The target is LolA, an outer membrane lipoprotein carrier protein, here from Brevibacillus invocatus; the chain shown may be only one domain of it. LolA proteins are best known for ferrying lipoproteins across the periplasm of Gram-negative bacteria.

Target sequence: MAASATQNQNQNQNQTQTARLIEEILAKKRVPVYAECTSTVYQFNFNRYDITKLIYWDNTANGLYRDEASTMSDGPVHQVVSKDGKTTIYKVGDPRAIVYPAPTTFAASIDPVYNLNKLKATTDITLAGEEQISNRPTYHFVGKGKAVPIPPNMPVLEASKNRKYPDLELWIDKETGIVMKSKGDHFETLVTKLDVAPPFAPDTFTLTLPQGVKTVTQEDLMKEEQAKQTP

The binder is a nanobody, numbered sequentially along the chain shown.

Starting binder sequence: QVQLQESGGGLVQAGGSLRLSCAASGSTISDYVVGWYRQAPGKQRELLASIKDIFRTRYADSVKDRFTISRDNAKNTVYLQINSLKPEDTAVYYCNSVDVDNGYVLDEYWGQGTQVTVSS

Predicted starting complex, target first:
Amino acid sequence: MAASATQNQNQNQNQTQTARLIEEILAKKRVPVYAECTSTVYQFNFNRYDITKLIYWDNTANGLYRDEASTMSDGPVHQVVSKDGKTTIYKVGDPRAIVYPAPTTFAASIDPVYNLNKLKATTDITLAGEEQISNRPTYHFVGKGKAVPIPPNMPVLEASKNRKYPDLELWIDKETGIVMKSKGDHFETLVTKLDVAPPFAPDTFTLTLPQGVKTVTQEDLMKEEQAKQTP
Amino acid sequence: QVQLQESGGGLVQAGGSLRLSCAASGSTISDYVVGWYRQAPGKQRELLASIKDIFRTRYADSVKDRFTISRDNAKNTVYLQINSLKPEDTAVYYCNSVDVDNGYVLDEYWGQGTQVTVSS
């Protein structure tokens, strides 16, 4: 029947268009960004709390990354993935900074690749439409959580059986692919400001430590913990 | 997906100490908050401590003077040092992780845990 064939073609076209759009976003040429981001996170027996981040991300070649994150109770913590591939973490006012010999962080809150791949892997996706987030046009994707497979031979508690992944919503910037808003069962993030291709200072991805701050490694911290517990 | 394995439990006299380990495999745990939980028979599972790094740790009030959470990202492992143990600390201890940057919880699996038994 001509009406039935047209209806099936429209349904297939809509699903194909959503999948095609996601692949177009994933294939976009990456540009450096500065973003201001607020997250609300719920933790089990702890009260919810808000995180505010200033994010500097140069994803053109090496994934250079910096953020400055604060909560109401904790002052800023800086993390920098520098050109040499090391990660430095420093809480403002602390006498120590931690250095890792590898990248240990990235732009998880705003990275379209990380977030859309999670959406694809864990949910059934619908394009709900378009809307403005922080004065930027976005695509609104809604993901309904899929059932969680239980790997064979993994011992699990009975209450863990028949679980499903949480639902997830993403609002993706049409120009850049940046995640402007995300929402899940236990969190909500919002990019309140996005600067596309900002003129980063040459030292943006070099964390200059205040005088007197000592750099420590994870090995140094483990030795300190062991010394505290040995009489 | 991250797979977590608890170890380090055992039988100990009151006042003693243990160091529990939560070893991850399958992926790098460094971007996750890892929490230690316990569940005694007939009681609800409770969160004891969580860690992202040395600057971002939290403790339940009931344990904050006796327990210390730490992590070694090079070994992909989180530790819980449990000191001054009391008989009421007897429980199965579990770890699990969460992606706090996106608020995801790795809630699909709980392992068998590691038993801590404190004798008086």
């Amino acid at each position: 029947m001509a009406a039935s064939a047209t209806q099936n073609q429209n349904q297939n076209q809509n699903q194909t268009q959503t999948a095609r759009l996601i692949e177009e976003i994933l294939a976009k040429k990456r540009v450096p960004v500065y973003a201001e981001c607020t997250s609300t996170v719920y933790q089990f027996n702890f009260n919810r709390y808000d995180i505010t981040k200033l994010i500097y991300w140069d994803n053109t070649a090496n994934g250079l990354y910096r953020d400055e994150a604060s909560t109401m109770s904790d002052g800023p913590v800086h993390q920098v993935v520098s050109k040499d591939g090391k990660t430095t973490i420093y809480k403002v006012g602390d006498p120590r900074a931690i250095v890792y010999p590898a990248p240990t962080t990235f732009a998880a809150s705003i990275d379209p690749v990380y977030n859309l791949n999670k959406l694809k892997a864990t949910t059934d996706i619908t394009l709900a439409g378009e809307e403005q987030i922080s004065n930027r046009p976005t695509y609104h994707f809604v993901g309904k959580g899929k059932a969680v497979p239980i790997p064979p031979n993994m011992p699990v508690l009975e209450a863990s059986k028949n679980r499903k992944y949480p639902d997830l919503e993403l609002w993706i910037d049409k120009e850049t692919g940046i995640v402007m808003k995300s929402k899940g069962d236990h969190f909500e993030t919002l990019v309140t400001k996005l600067d596309v291709a900002p003129p980063f200072a040459p030292d943006t991805f070099t964390l200059t430590l205040p005088q007197g701050v000592k750099t420590v490694t994870q090995e140094d911290l483990m030795k300190e913990e062991q010394a505290k517990q040995t009489p | 997906q991250v797979q977590l394995q608890e170890s380090g439990g055992g039988l100990v006299q009151a006042g003693g100490s243990l160091r529990l380990s939560c070893a991850a495999s399958g992926s790098t745990i460094s971007d996750y908050v890892v929490g230690w939980y316990r569940q005694a028979p007939g009681k609800q599972r409770e969160l004891l401590a969580s860690i992202k790094d040395i600057f971002r740790t939290r403790y339940a009030d009931s344990v904050k003077d006796r327990f210390t959470i730490s992590r070694d990202n090079a070994k992909n492992t989180v530790y819980l040092q449990i000191n001054s143990l009391k008989p009421e600390d007897t429980a199965v201890y579990y770890c699990n992780s969460v992606d706090v940057d996106n608020g995801y919880v790795l809630d699909e699996y709980w392992g068998q845990g590691t038993q801590v038994t404190v004798s008086s």

The site on the target is largely greasy and aromatic. F44, F46 and Y49 form one patch, F106 and Y114 another, and V77, I89, Y90, I98 and Y100 line a strand surface, with Q218 and L221 on a helix beside it. K118 and R163 add positive charge. In the starting model, binder F55 sits on the strand surface, R58 on F46, and Y109 on V148, P151 and M154. Structures and outcomes alike are computed, and no experiment has confirmed any of them.

## Mutant 1: S50V

Incorporating S50V is predicted not to alter affinity. Residue 50 lies in CDR2, where the serine makes no lasting contact with the target. The valine packs on the target's F44, and the neighboring binder residue L47 now reaches F44 too. Swapping a small polar side chain for a greasy one suits a phenylalanine, but the added contact brings no predicted gain. The starting design remains the current lead.

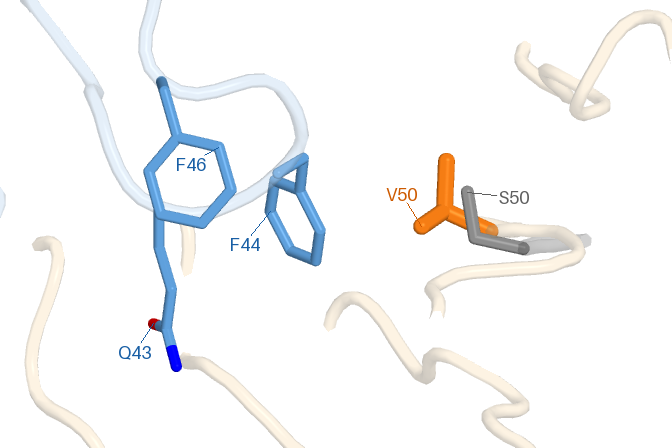
Close-up of S50V with target residues F44 and F46; the old side chain is gray, the new one orange and the target blue. Throughout, dashed lines are the polar contacts of just the one model drawn; the text counts only contacts that most of the models share.

## Mutant 2: R56I and Y109Q

After R56I and Y109Q, the binder is predicted to bind far more loosely. In the current lead, R56 in CDR2 lies against the target's V77, while Y109 in CDR3 covers V148, P149, P151 and M154 and hydrogen-bonds to the backbone of P149. The model cannot place the double mutant reliably, so there are no new contacts to compare. Glutamine lacks the aromatic ring that covers this greasy patch, which may contribute, but the pair cannot be separated. The lead is unchanged.

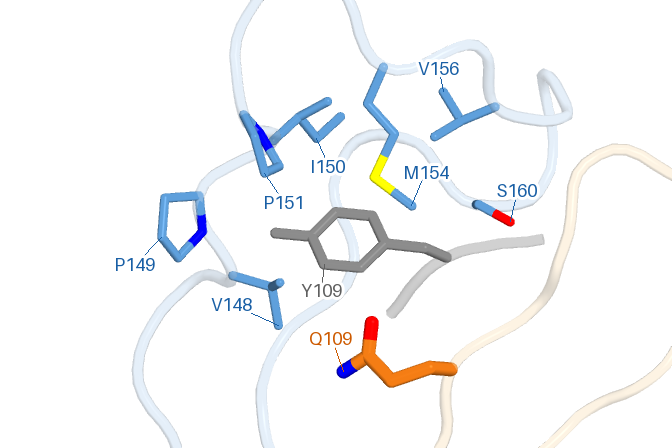
Close-up of Y109Q, laid onto the earlier design's pose, near target residues V148, P151 and M154.

## Mutant 3: Y32F

Y32F is predicted to favor complex formation. Residue 32 is in CDR1, and the tyrosine has no steady partner on the target. The phenylalanine makes only a light touch on the target's Y114. Elsewhere, binder A60 settles on F46, while binder K52 comes near the target's K53, a pairing of like charges that should not help. Losing the hydroxyl makes the side chain greasier, which plausibly suits an aromatic neighbor, though so slight a contact explains the gain only in part. Y32F is carried forward in the new current lead.

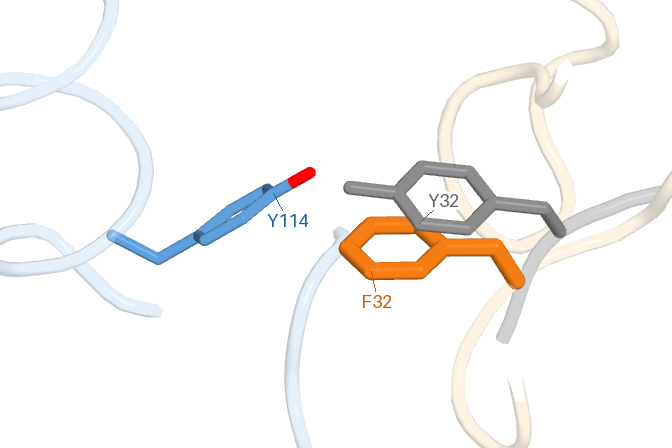
Close-up of Y32F beside target residue Y114.

## Mutant 4: I54L and Y104I

Versus the current lead, the I54L and Y104I double mutant is predicted to bind far worse. I54, in CDR2, packs on the target's L221; Y104, in CDR3, packs on P166 and F187. With both replaced, the predicted pose is too uncertain to read contacts from. Isoleucine cannot offer F187 an aromatic ring, a possible factor, but leucine is so similar to isoleucine that the contacts do not explain what I54L adds. Neither substitution is kept.

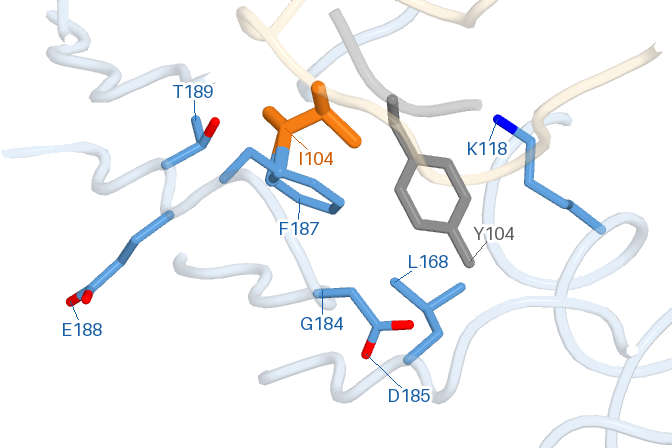
Close-up of Y104I with target residues K118, F187 and T189.

## Mutant 5: R58T and Y109F

If the binder undergoes R58T and Y109F, its complex with the target is expected to form less readily. R58, in CDR2, lies across the target's F46 and Y49; the threonine holds no steady contact there. F109 moves from P151, M154 and R163 to V148, and binder A60 also loses F46. Threonine is probably too short to cover the two aromatic residues, but the data do not divide the loss between the two positions. The lead stands.

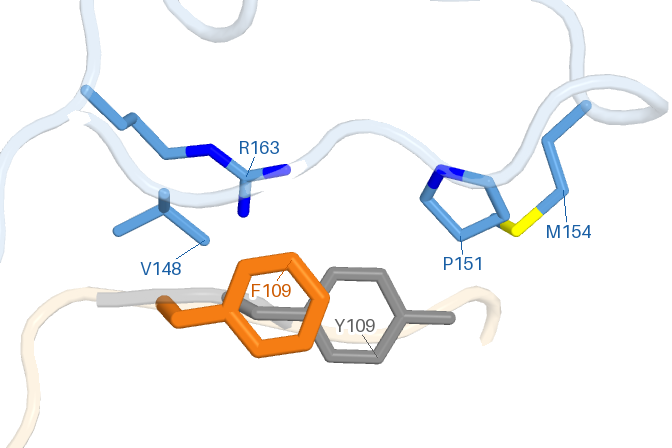
Close-up of Y109F with target residues V148, P151, M154 and R163.

## Mutant 6: F55S

Incorporating F55S is predicted to reduce affinity sharply. F55, in CDR2, packs against the target's V77, I89, Y90, K91 and D94. Once it becomes serine, the model no longer settles on a dependable pose. The likely reason is simple: a small polar side chain cannot replace a large aromatic one on this mostly greasy surface. As a lone substitution, this points directly at position 55. The lead keeps F55.

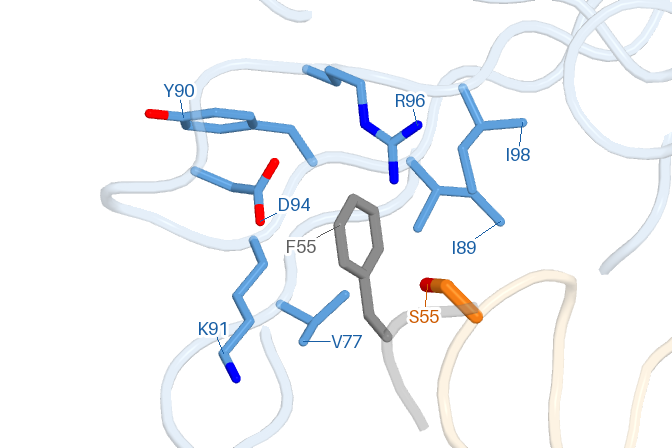
Close-up of F55S, laid onto the earlier design's pose, with target residues V77, I89, Y90, K91 and D94.

## Mutant 7: L106Y and E108D

After L106Y and E108D, the binder is predicted to bind about as before. Both residues are in CDR3. L106 only grazes the target's Y114 and Y165, and Y106 has no steady contact at all. E108 brushes R163 and K164; D108 still brushes R163. Binder V100 gains V41, while Y109 gives up P151. Aspartate keeps the negative charge near R163, which may be why so little changes. The lead is not replaced.

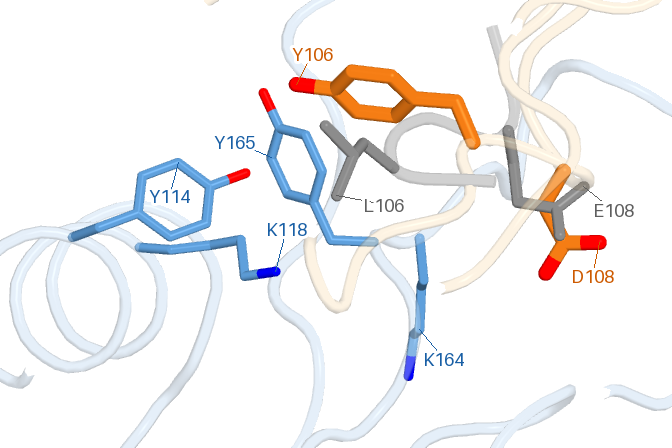
Close-up of E108D and L106Y with target residues Y114, K118, K164 and Y165.

## Mutant 8: D53L

D53L is predicted to disfavor complex formation, and strongly. D53, in CDR2, packs on the target's I89. With leucine there, no trustworthy pose emerges. A greasy side chain would be expected to suit isoleucine, so the modelled contacts do not explain the loss. The aspartate stays in the lead.

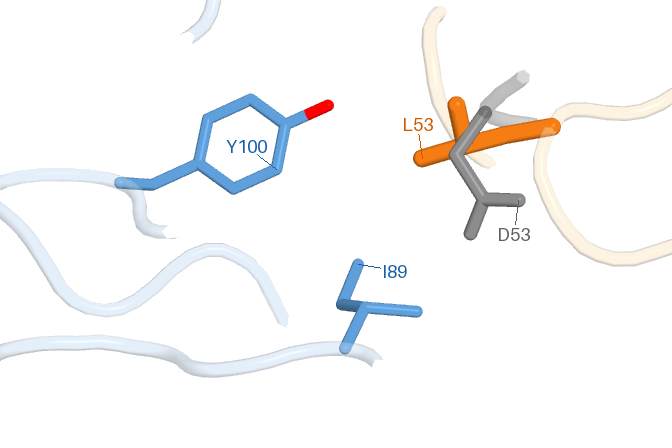
Close-up of D53L with target residues I89 and Y100.

## Mutant 9: I54E and D101G

Versus the current lead, the I54E and D101G double mutant is predicted to bind better. I54 packs only on the target's L221. E54 packs on I98, Y100 and L221 and hydrogen-bonds to Y100 and Q218. In CDR3, D101 gives up its salt bridge with K53, and G101 hydrogen-bonds to S109 through its backbone. Binder N73 gains Q218, while D31 loses F106 and Y104 loses P166. A longer, polar side chain at 54 can use the polar groups of Y100 and Q218, a plausible source of the gain, though D101G may share in it. Both join Y32F in the new current lead.

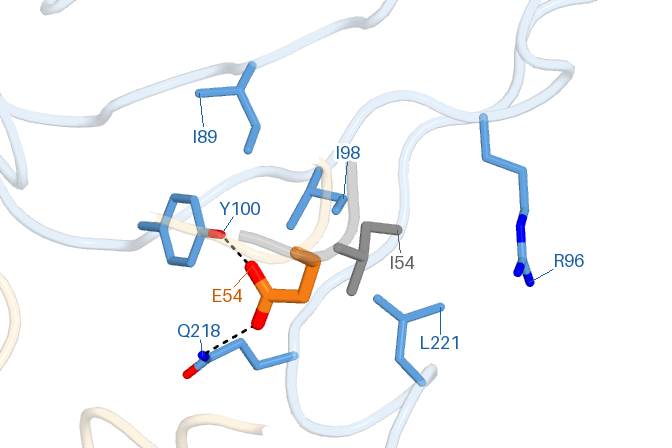
Close-up of I54E with target residues I98, Y100, Q218 and L221.

## Mutant 10: N102Y

If the binder undergoes N102Y, its complex with the target is predicted to form as readily as before. N102, in CDR3, has no steady partner, whereas Y102 packs on the target's I51 and K53. The larger aromatic ring may explain the extra contact, but the contacts do not show why it brings no benefit. N102 stays.

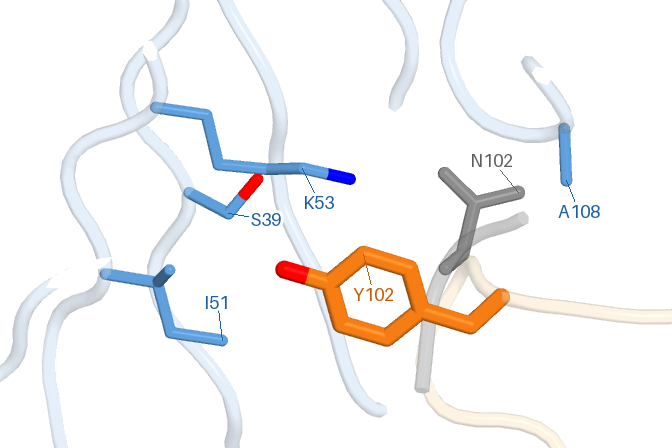
Close-up of N102Y, the old binder laid onto the new pose, with target residues I51, K53 and A108.

## Mutant 11: D31G and Y109T

Incorporating D31G and Y109T is predicted not to alter affinity. In CDR1, D31 lightly touches the target's F106, and G31 lightly touches T104 instead. In CDR3, Y109 packs on P151 and M154, while T109 only skims V148 and R163. Binder E54 no longer packs on Y100, nor W110 on R163. Threonine is too small to fill tyrosine's place, yet the predicted affinity holds, so this packing seems dispensable here unless D31G offsets its loss. Neither substitution is adopted.

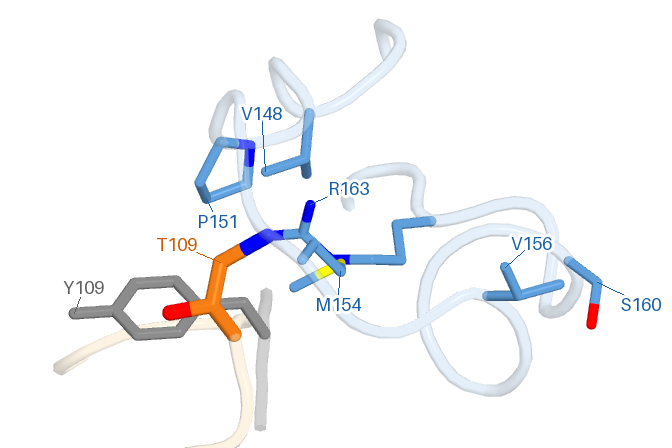
Close-up of Y109T with target residues V148, P151, M154 and R163.

## Mutant 12: D31G and V105A

After D31G and V105A, the binder is predicted to bind more tightly. G31 lightly touches the target's T104 and F106, and binder F32 now packs on F106. In CDR3, V105 has no steady contact; A105 skims K118, and the backbone of G103 hydrogen-bonds to K118. In exchange, D99 loses its salt bridge with K118, and E54 its packing on Y100. Removing a charged side chain beside F106 may favor the greasy contact with F32, but the two substitutions are not tested apart. Both are carried into the new current lead.

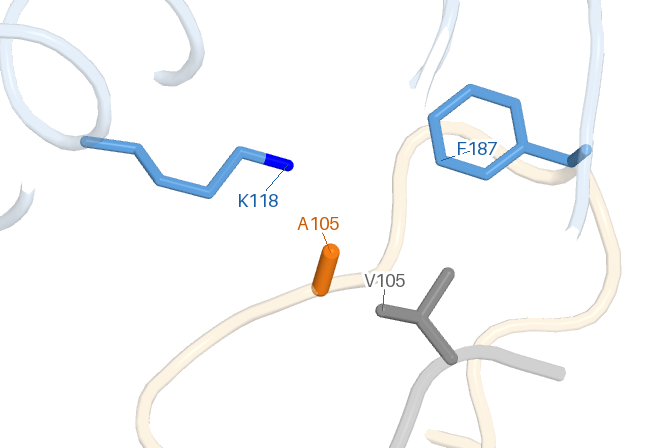
Close-up of V105A, the old binder laid onto the new pose, with target residues K118 and F187.

## Mutant 13: E54Q and D107H

E54Q and D107H together are predicted to disfavor complex formation strongly. E54 packs on the target's I98, Q218 and L221 and hydrogen-bonds to Y100 and Q218. D107, in CDR3, has no steady contact. The model finds no pose it can support for the double mutant. Glutamine nearly matches glutamate in size but lacks its charge, so the charge may matter, with D107H a possible contributor. The lead is retained.

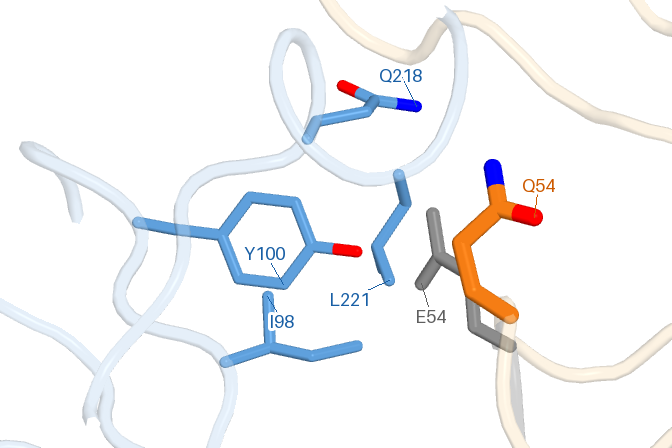
Close-up of E54Q with target residues I98, Y100, Q218 and L221.

## Mutant 14: E54V and N102Y

Versus the current lead, the E54V and N102Y double mutant is predicted to bind far worse. V54 keeps only I98 on the target and loses both hydrogen bonds, while Y102 packs on A108. The whole pose shifts. Binder T28 gains F106, S30 the backbone of T104, and D72 gains Q218; F32 loses F106, D53 loses I89, and L47 loses its backbone hydrogen bond to N45. Valine cannot hydrogen-bond through its side chain, a likely part of the loss. N102Y alone was predicted neutral in an earlier lead, which shifts suspicion to E54V without proving it. Neither is kept.

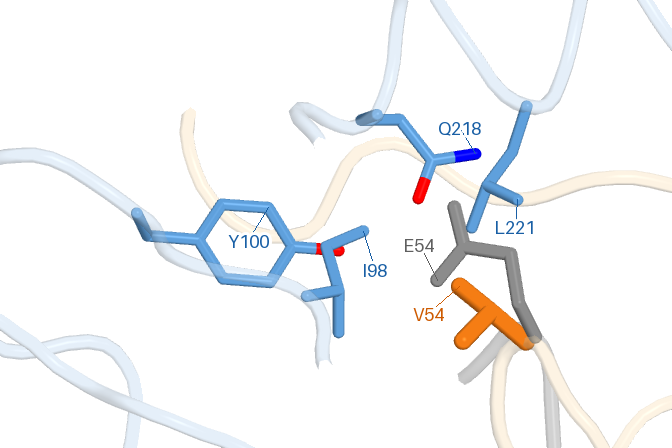
Close-up of E54V with target residues I98, Y100, Q218 and L221.

## Mutant 15: D53W

If the binder undergoes D53W, its complex with the target is expected to form far less readily. D53 again packs on the target's I89, and with tryptophan the predicted pose becomes unreliable. Tryptophan is much bulkier and may not fit, but size alone would not account for the similar drop with leucine. The aspartate remains.

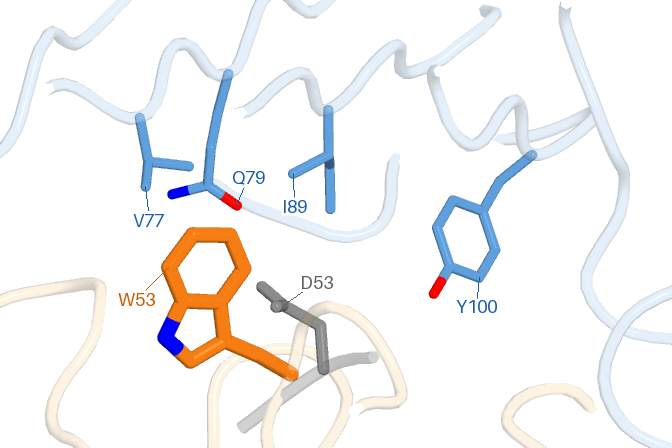
Close-up of D53W with target residues V77, Q79, I89 and Y100.

## Mutant 16: E54N

Incorporating E54N is predicted to reduce affinity sharply. E54 has the same packing and hydrogen bonds on the target as before, and with asparagine no reliable pose remains. Asparagine is polar but shorter and uncharged, so polarity alone is apparently not enough. Unlike the earlier pairs that replaced E54, this is a lone substitution, and it ties the predicted loss to that position. The lead does not change.

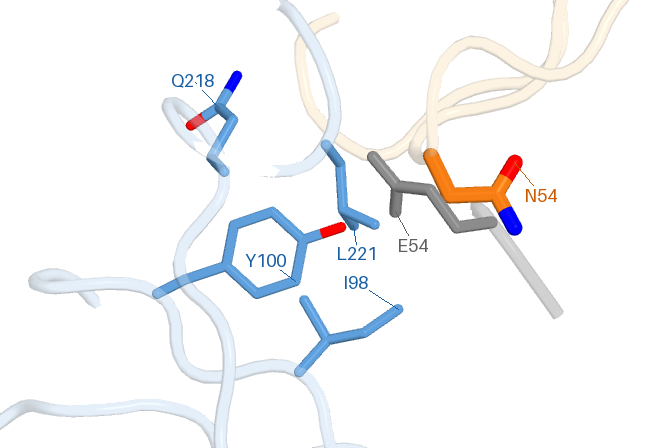
Close-up of E54N with target residues I98, Y100, Q218 and L221.

## The resulting design

The overall best is the lead from mutant 12, which carries D31G, Y32F, I54E, D101G and V105A. It is predicted to bind far better than the starting design.

Final binder sequence: QVQLQESGGGLVQAGGSLRLSCAASGSTISGFVVGWYRQAPGKQRELLASIKDEFRTRYADSVKDRFTISRDNAKNTVYLQINSLKPEDTAVYYCNSVDVGNGYALDEYWGQGTQVTVSS

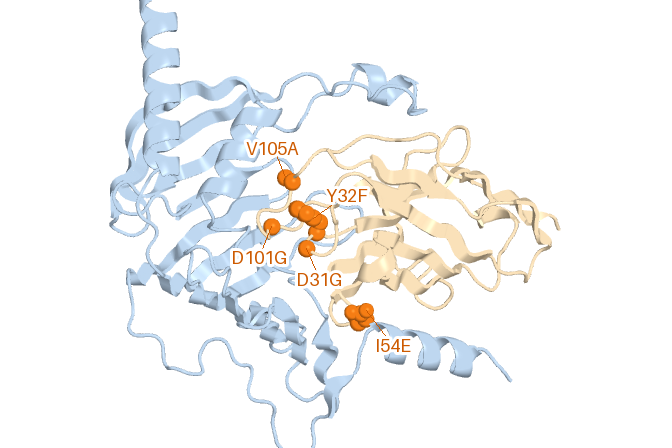
The whole final complex, target pale blue and binder pale orange, with the side chains that differ from the start as orange spheres.

## What this target wants from a binder

The predictions place the heart of the interface in CDR2. Position 55 favors a large aromatic side chain against V77, I89 and Y90; serine there is heavily penalized. Position 54 favors glutamate, which hydrogen-bonds to Y100 and Q218 while packing on I98 and L221. Asparagine is predicted to fail there on its own, and glutamine, valine and leucine in pairs with other changes. Position 53 favors aspartate over both leucine and tryptophan, for reasons the contacts leave open.

In CDR1, phenylalanine at 32 is favored over tyrosine near Y114 and F106. Glycine at 31 and 101 and alanine at 105 are found in the best design, but their separate contributions are unknown.

The predictions favor leaving the arginines at 56 and 58 alone: they lie on V77 and on F46 and Y49, and the pairs that replaced them did worse, though Y109 changed each time. Position 109 itself is less clear, since threonine was tolerated alongside D31G. Positions 50 and 102 accept larger side chains without predicted benefit, a reminder that an added contact is not necessarily a gain. Overall, the predictions favor keeping the CDR2 core intact and exploring elsewhere.